# Side-chain replacements in a minibinder against a Flavobacteriaceae sorting-domain protein

The surface covered by the binder ran from a largely hydrophobic helical stretch near the target's N terminus, along an exposed β-strand, to a patch of strands and loops where nonpolar side chains lay beside lysine and arginine. The target was a secretion system C-terminal sorting domain-containing protein from Flavobacteriaceae, and the binder was a 70-residue minibinder. All structures and effects on binding described here were computed, and none was measured.

Target sequence: MKKNYFYTLILLFIFSISIQAQDSRVVVNKSQDPVIEGLSVYPNPNNTGKVFITSKSNLEKKVEIFDVLGKKVVDVTLYTKELNISNLNPGVYIIKVKEGEASATRKLIIN

Starting binder sequence: QKPPPPLELIALDIEIDLEEDLFPIRIRIQVRDENGKLYTIFFAFLFEIKIDGDKVTVQLIAFAEEEVSQ

Predicted structure:
Amino acid sequence: MKKNYFYTLILLFIFSISIQAQDSRVVVNKSQDPVIEGLSVYPNPNNTGKVFITSKSNLEKKVEIFDVLGKKVVDVTLYTKELNISNLNPGVYIIKVKEGEASATRKLIIN
Amino acid sequence: QKPPPPLELIALDIEIDLEEDLFPIRIRIQVRDENGKLYTIFFAFLFEIKIDGDKVTVQLIAFAEEEVSQ
Repeated sequence: MKKNYFYTLILLFIFSISIQAQDSRVVVNKSQDPVIEGLSVYPNPNNTGKVFITSKSNLEKKVEIFDVLGKKVVDVTLYTKELNISNLNPGVYIIKVKEGEASATRKLIIN
Repeated sequence: QKPPPPLELIALDIEIDLEEDLFPIRIRIQVRDENGKLYTIFFAFLFEIKIDGDKVTVQLIAFAEEEVSQ
């Protein structure tokens, strides 16, 4: 309930700015997928260059990692739990995981 | 006392993702300066929303910015 007031305030602010532009577009995305049960991403924070992604069903996973600006820096299908991230710079990232019809989103902090 | 000339706001694109506890807001702004030159600026804010019983906390956990000129 309180989350809805926060969303409403943000949308009103965005609407106020967008009417001043000559061309404007606002897109709100929300996943309709069921959540992945038991999803774990570790270690997080990560200083090893290797992250483990596990779930209750433990099926193959499509894994995407995005930087804060939304640039996709990893796009892989994992058949095991291990993912090499040693090439990623320190920072905050967003991991999106799809397993069957289910999906999950997690932050990833790389030190 | 003369104010600086205003930038002309050409385009504003805003993308908001509503995913579990993460709330990325990504903004693309296109402006034109007094000489007619176009600039595209990207901003991104990553908020984390935590609900713990009666408590709701909102924390900005990351910010990024990038400028591209044409």

In the starting model, the binder's first strand paired through backbone hydrogen bonds with target residues Q22 to N29. Its other strands met target F6 and Y7 in the helix, the loop around V68 and L69, and strand residues including I94 and K107. Each variant was made from the best design so far and compared with it.

## V58I

Binder V58, in the fourth strand, rested against target F6. Replacing it with isoleucine left computed binding about the same. The larger side chain made no steady contact with the target, suggesting that the contact with F6 contributed little. The starting design was kept.

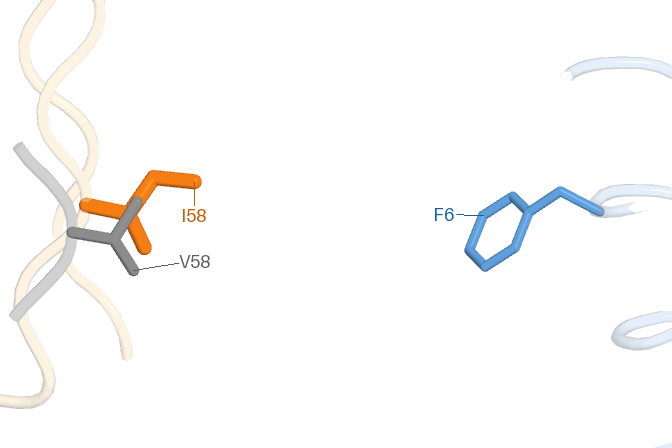
Binder V58I beside target F6, with the old side chain in gray, the new one in orange and the target residue in blue. Only one of the repeated predictions is pictured each time, with dashes for its possible hydrogen bonds; some don't hold up in repeat predictions, and the text doesn't count them.

## A62W

Farther along that strand, binder A62 lay against target V68 and V92. With tryptophan in its place, computed binding went down sharply. The complex could not be modelled with confidence, so the new contacts were unknown. Most likely, a space that suited a methyl group could not hold an indole ring.

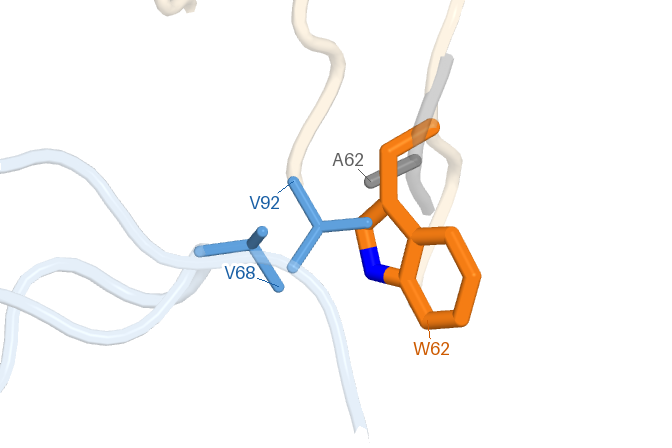
Binder A62W with target V68 and V92.

## I51D

This replacement put aspartate in the third strand, where binder I51 had touched target K3. It was predicted to be harmless, but brought no gain and was not kept. D51 only grazed the lysine: placing opposite charges near each other had not been enough to make a salt bridge.

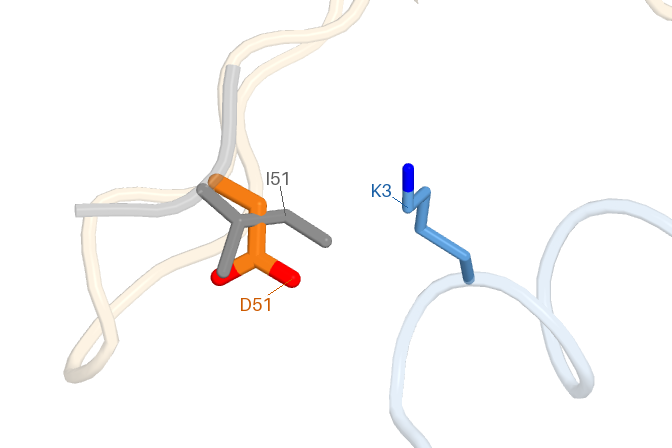
Binder I51D next to target K3.

## E8N/I16M/D17L

Three residues of the binder's first strand changed together. E8 had hydrogen-bonded to target Q22. I16 had touched target I14 and V28 while pairing with the backbone of V27 and N29, and D17 had formed a hydrogen bond to target N29 and a salt bridge to K96.

The variant underperformed in silico. M16 kept the old contacts and also reached target L11, but N8 scarcely met Q22, and L17 simply lay against target N29 and I94. Lost polar interactions may have caused the decline, although no single replacement could be blamed.

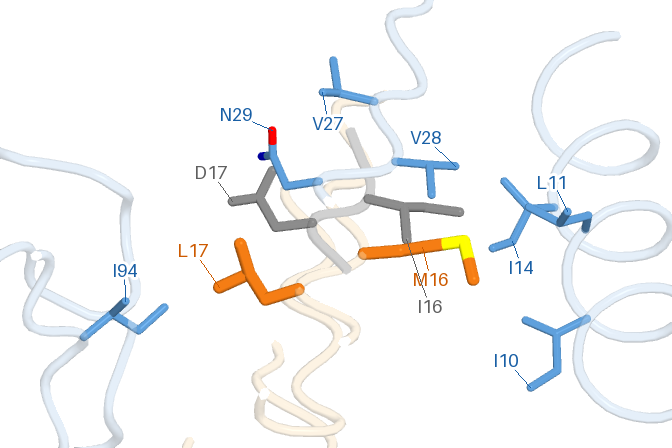
Binder I16M/D17L among target I10, L11, I14, V27, V28, N29 and I94.

## I16D

Here binder I16 alone, with its contacts to target I14 and V28 and its backbone bonds to V27 and N29, became aspartate. This variant was predicted to bind more weakly. D16 had no steady partner, the binder shifted, and the pairing between binder I10 and target D23 also disappeared. A charge among nonpolar neighbors probably unsettled the paired strand.

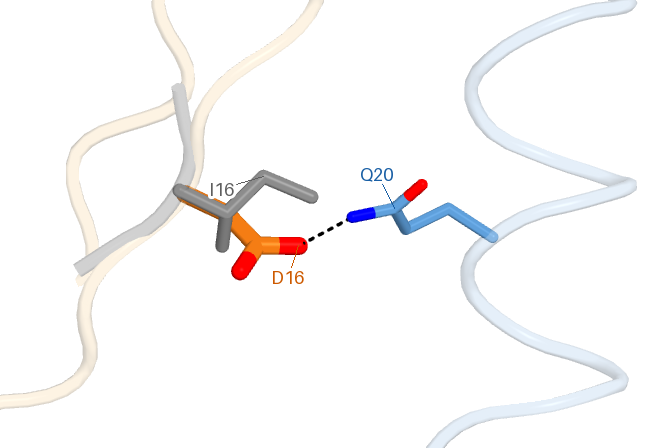
Binder I16D with target Q20, the earlier binder superimposed on the new pose.

## P24I

Binder P24, in the second strand, sat against target I94. Computed binding went up when it became isoleucine, and this variant became the best design so far.

I24 touched the same target residue, and the salt bridge from binder D17 to target K96 was lost, so the contacts alone did not explain the gain. Proline lacks a backbone NH and fits poorly in a regular sheet, whereas β-branched isoleucine favors strands. The replacement may therefore have steadied the strand while preserving a nonpolar contact.

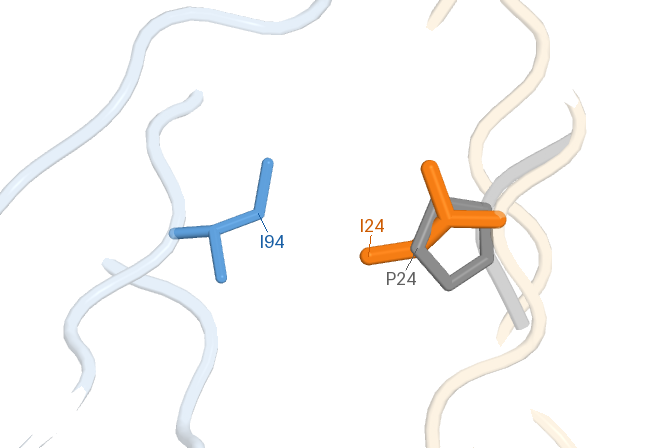
Binder P24I against target I94.

## E19S

In the design carrying P24I, serine replaced binder E19, which touched target T105 from the end of the first strand. Computed binding hardly moved, and the replacement was not retained. S19 still reached T105, while binder D17 exchanged its hydrogen bond to target N29 for a salt bridge to K96. Position 19 apparently needed neither length nor negative charge.

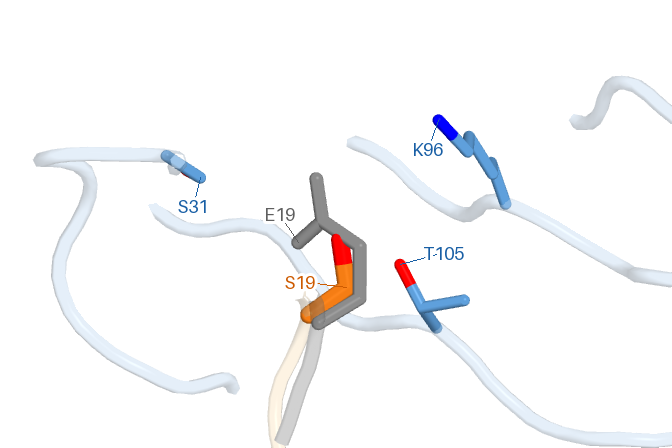
Binder E19S with target S31, K96 and T105.

## E19L/F23R/V56S

Before these replacements, binder E19 touched target T105, F23 in the second strand nestled against target F6, Y7 and I10, and V56 in the fourth met target K2. The combination performed about as well in silico as the best design so far, which stayed in place.

R23 and S56 made no lasting target contacts, while L19 touched both T105 and K96, and binder E20 gained a hydrogen bond to the backbone of target T105. Gains there may have offset losses along the helix.

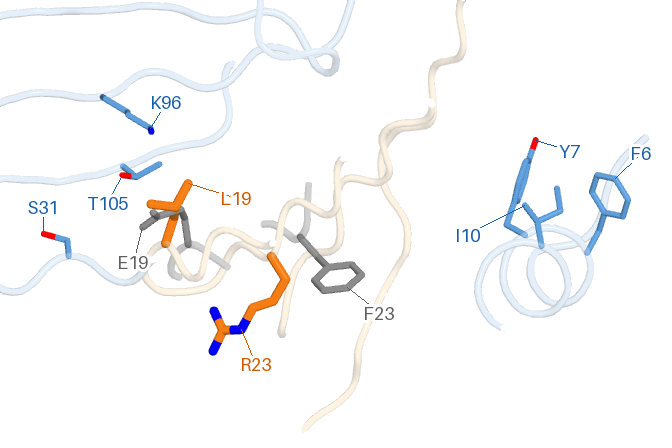
Binder E19L/F23R with target F6, Y7, I10, S31, K96 and T105.

## I14F/E15W/L18Y

This variant placed aromatic residues along the first strand. Binder I14 had touched target I14 and V26 and paired with R25 and V27. Binder E15 had hydrogen-bonded to target N29, and binder L18 had paired with N29 while touching target Y7, V28 and K30.

The set was predicted to be very harmful. The binder moved, F14 and W15 made no steady target contacts, and Y18 only brushed N29. The rings were probably too bulky, taken together, for the strands to stay aligned.

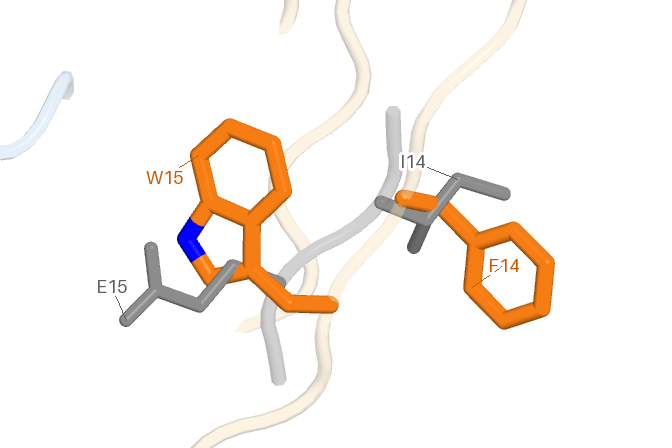
Binder I14F/E15W, with the earlier binder superimposed on the new pose and no target residue near enough to draw.

## F23Q

Glutamine replaced binder F23, whose ring lay against target F6, Y7 and I10. Computed binding went down. Q23 made only glancing contact with Y7, and binder I61 lost its contact with target K107. A polar amide was probably a poor match for this hydrophobic face of the helix. Arginine had caused no net loss here, but its accompanying replacements may have compensated.

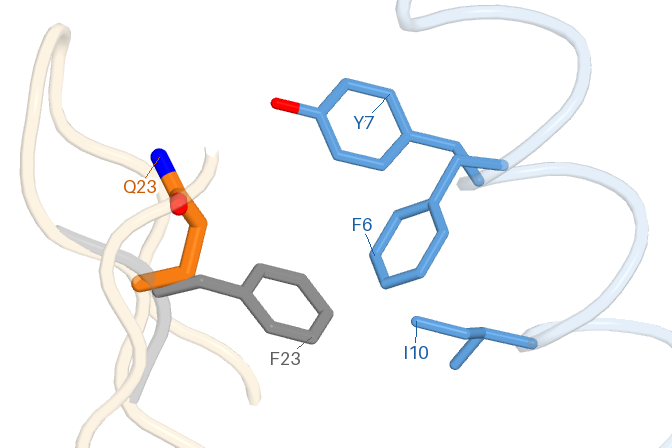
Binder F23Q facing target F6, Y7 and I10.

## F23L/A44G/L60F

Binder F23, on target F6, Y7 and I10, next became leucine. Alongside it changed A44, which touched target V68 and L69 from the third strand, and L60, a fourth-strand residue with no steady target contact. The variant outperformed the best design so far in silico, and all three replacements were carried forward with P24I.

The direct contacts did not explain this: L23 only grazed F6, G44 scarcely reached V68 and L69, and F60 had no steady target partner. Elsewhere, some contacts were lost, but binder E20 and R26 gained hydrogen bonds to the backbone of target T105 and D67, respectively, and binder E66 formed a salt bridge with target K71. The sheet may have settled differently against the target, an effect that could not be assigned to any one replacement.

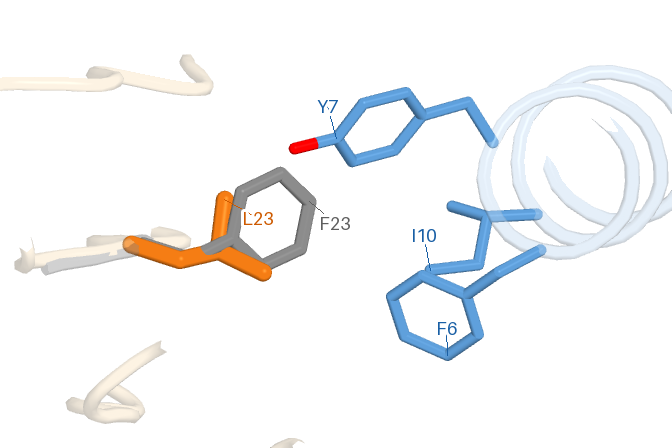
Binder F23L with target F6, Y7 and I10.

## L18I

In the updated design, binder L18 paired with the backbone of target N29 and leaned on K30. Exchanging it for isoleucine made no appreciable difference to computed binding, so leucine stayed. I18 preserved both interactions, suggesting that either branching pattern fitted. The salt bridge between binder E66 and target K71 disappeared without evident cost.

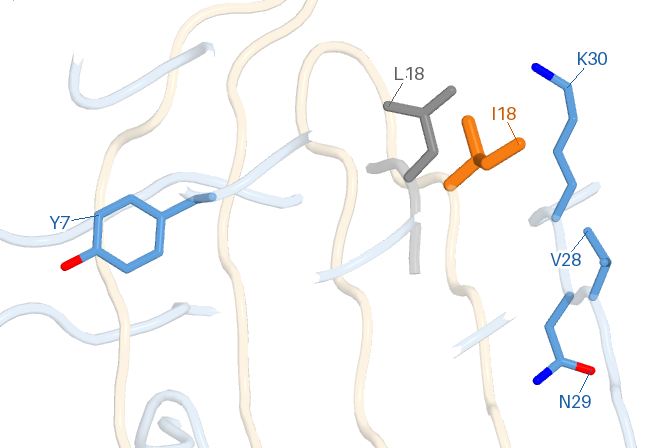
Binder L18I near target Y7, V28, N29 and K30.

## I10L/L18I/V58I

These conservative replacements involved binder I10, paired with target Q22 and D23; L18, which met target N29 and K30; and V58, which touched target F6. Together they were predicted to be harmless, though no better, and were not kept.

L10 paired only with D23, I18 held the old contacts, and I58 lost F6. Binder I25, F43 and F45 gained contacts with the target helix as binder L9 and I14 lost some, apparently an even exchange.

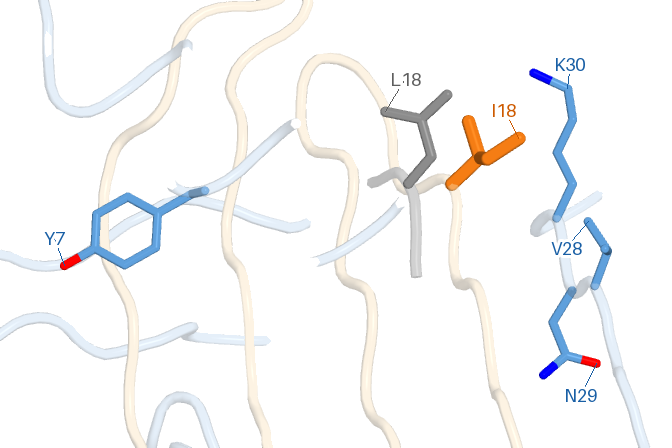
The L18I site of this binder variant, with target Y7, V28, N29 and K30.

## E19K/L22A/R26Y

Binder E19 had touched target T105, and L22, in the second strand, had lain against target R106 and K107. Binder R26 had hydrogen-bonded to the backbone of target D67 and V68 while resting on L69 and G70. With lysine, alanine and tyrosine at these positions, the variant was predicted to bind far more weakly.

No reliable arrangement of the complex emerged. Plausibly, lysine brought positive charge near a basic patch, alanine removed nonpolar surface, and tyrosine could not reproduce arginine's hydrogen bonds. Their separate contributions remained unknown.

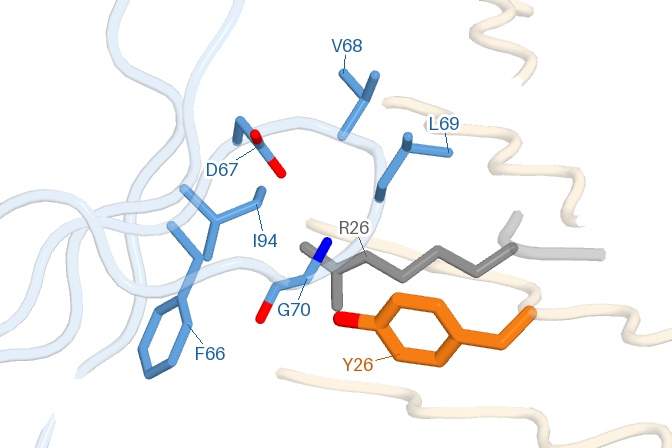
Binder R26Y with target F66, D67, V68, L69, G70 and I94.

## D17N/L18I/V58I

Binder D17 hydrogen-bonded to target N29, L18 met target N29 and K30, and V58 touched target F6. Computed binding stayed level when all three were replaced, and the variant was set aside. N17 and I18 kept the contacts of their predecessors, while I58 again lost F6. A neutral amide seemed able to do the aspartate's job.

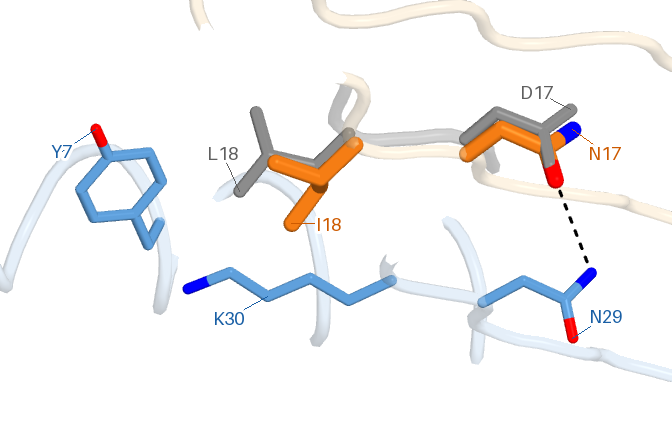
Binder D17N/L18I beside target Y7, N29 and K30.

## D21R

This replacement reversed the charge of binder D21, a loop residue with no steady target contact. It was predicted to be neither helpful nor harmful and was not adopted. R21 also found no partner, although some contacts rearranged elsewhere. The side chain probably lay too far from the target for its charge to matter.

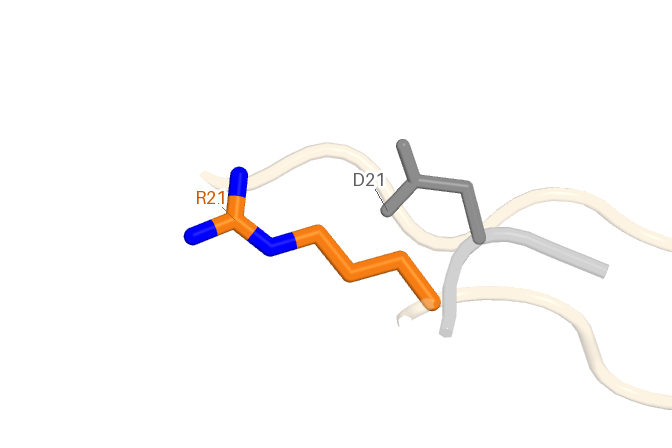
Binder D21R, with no target residue close enough to be shown.

## I10L

Binder I10, paired with the backbone of target Q22 and D23, was now replaced on its own. The leucine variant roughly matched the best design so far in silico and did not displace it. L10 retained the bond to D23 but not to Q22. Because this position acted through its main chain, the exact side-chain shape probably mattered little.

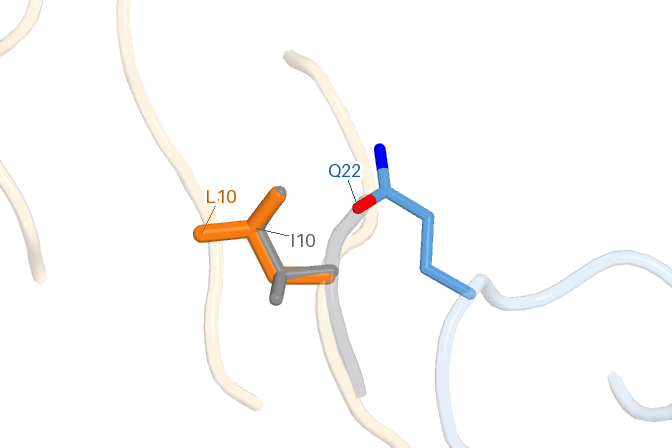
Binder I10L beside target Q22.

## I10L/E15T/E19S

Along the binder's first strand, I10 had paired with target Q22 and D23, E15 had hydrogen-bonded to target N29, and E19 had touched target T105. Replacing them left computed binding essentially unchanged, and none of the replacements was kept. L10 and S19 maintained the old contacts, while T15 only skimmed target V27 and N29. The hydrogen bond from E15 thus appeared dispensable in this setting.

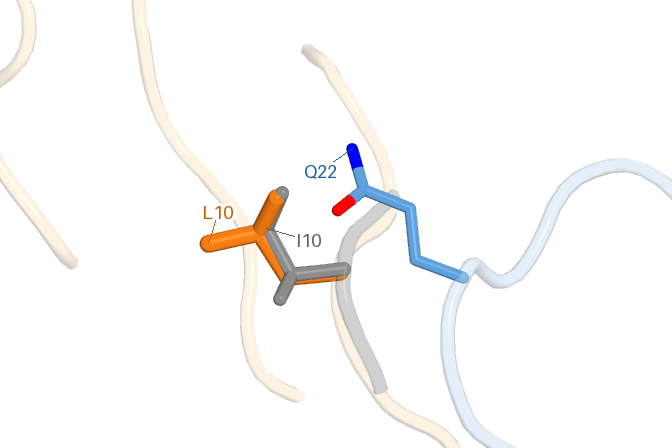
The I10L site of this binder variant, with target Q22.

## V58I

Binder V58 still rested on target F6 when isoleucine was tried alone in the updated design. Once again the replacement was predicted to be harmless, with no gain, and valine stayed. I58 made no steady target contact, and the salt bridge from binder E66 to target K71 was lost, suggesting that neither interaction was essential.

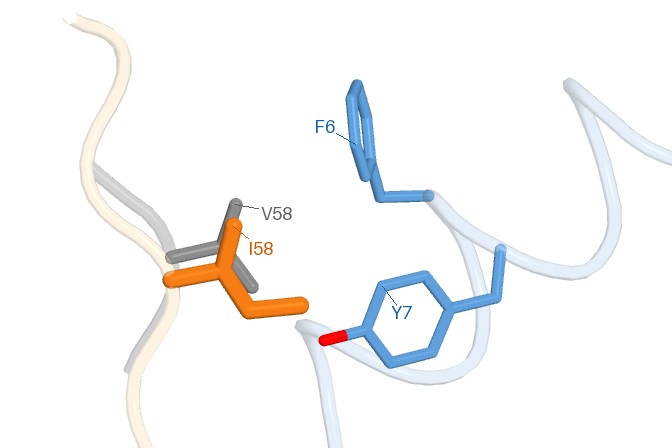
Binder V58I with target F6 and Y7.

## F23L/P24I/A44G/L60F and the preferences of the target

The best design overall combined P24I with F23L/A44G/L60F. It was predicted to bind far more tightly than the starting design, and its interface was modelled with confidence.

Final binder sequence: QKPPPPLELIALDIEIDLEEDLLIIRIRIQVRDENGKLYTIFFGFLFEIKIDGDKVTVQFIAFAEEEVSQ

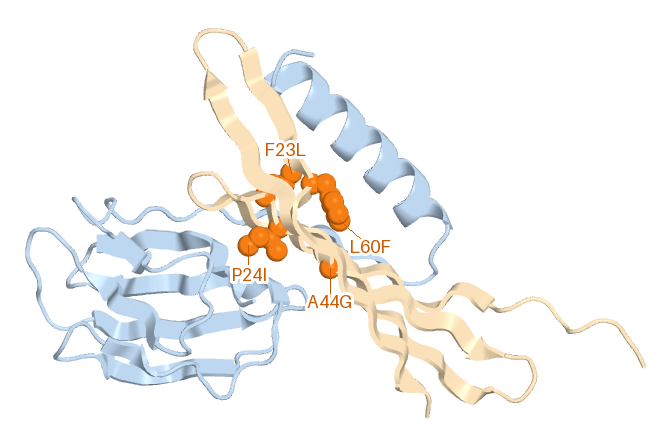
The whole final complex, with the target in pale blue, the binder in pale orange and the side chains that differ from the start as orange spheres.

The predictions favored a binder whose first strand paired, through positions 10, 12, 14, 16 and 18, with the target backbone from Q22 to N29. Aliphatic side chains accompanied that pairing: binder L12 on target I17 and S18, binder I14 on target I14 and V26, and binder I16 on target V28.

On the neighboring patch, the favored design set a strand-forming hydrophobic residue at binder position 24 against target I94, and small alanines at 62 and 64 against target V92, V68 and L69. Acidic binder residues E20 and E48 met target R106 and K107, with binder L22 lying alongside, while binder R26 hydrogen-bonded to the target loop. Leucine at 23, glycine at 44 and phenylalanine at 60 were favored as a set. Conservative replacements at binder positions 10, 17, 18 and 58 made little computed difference, as did serine at 19 and charge reversal at 21.

The predictions argued against aspartate at binder position 16, tryptophan at 62, glutamine at 23 and proline at 24. Two combinations were also strongly disfavored: aromatic residues at 14, 15 and 18, and E19K/L22A/R26Y.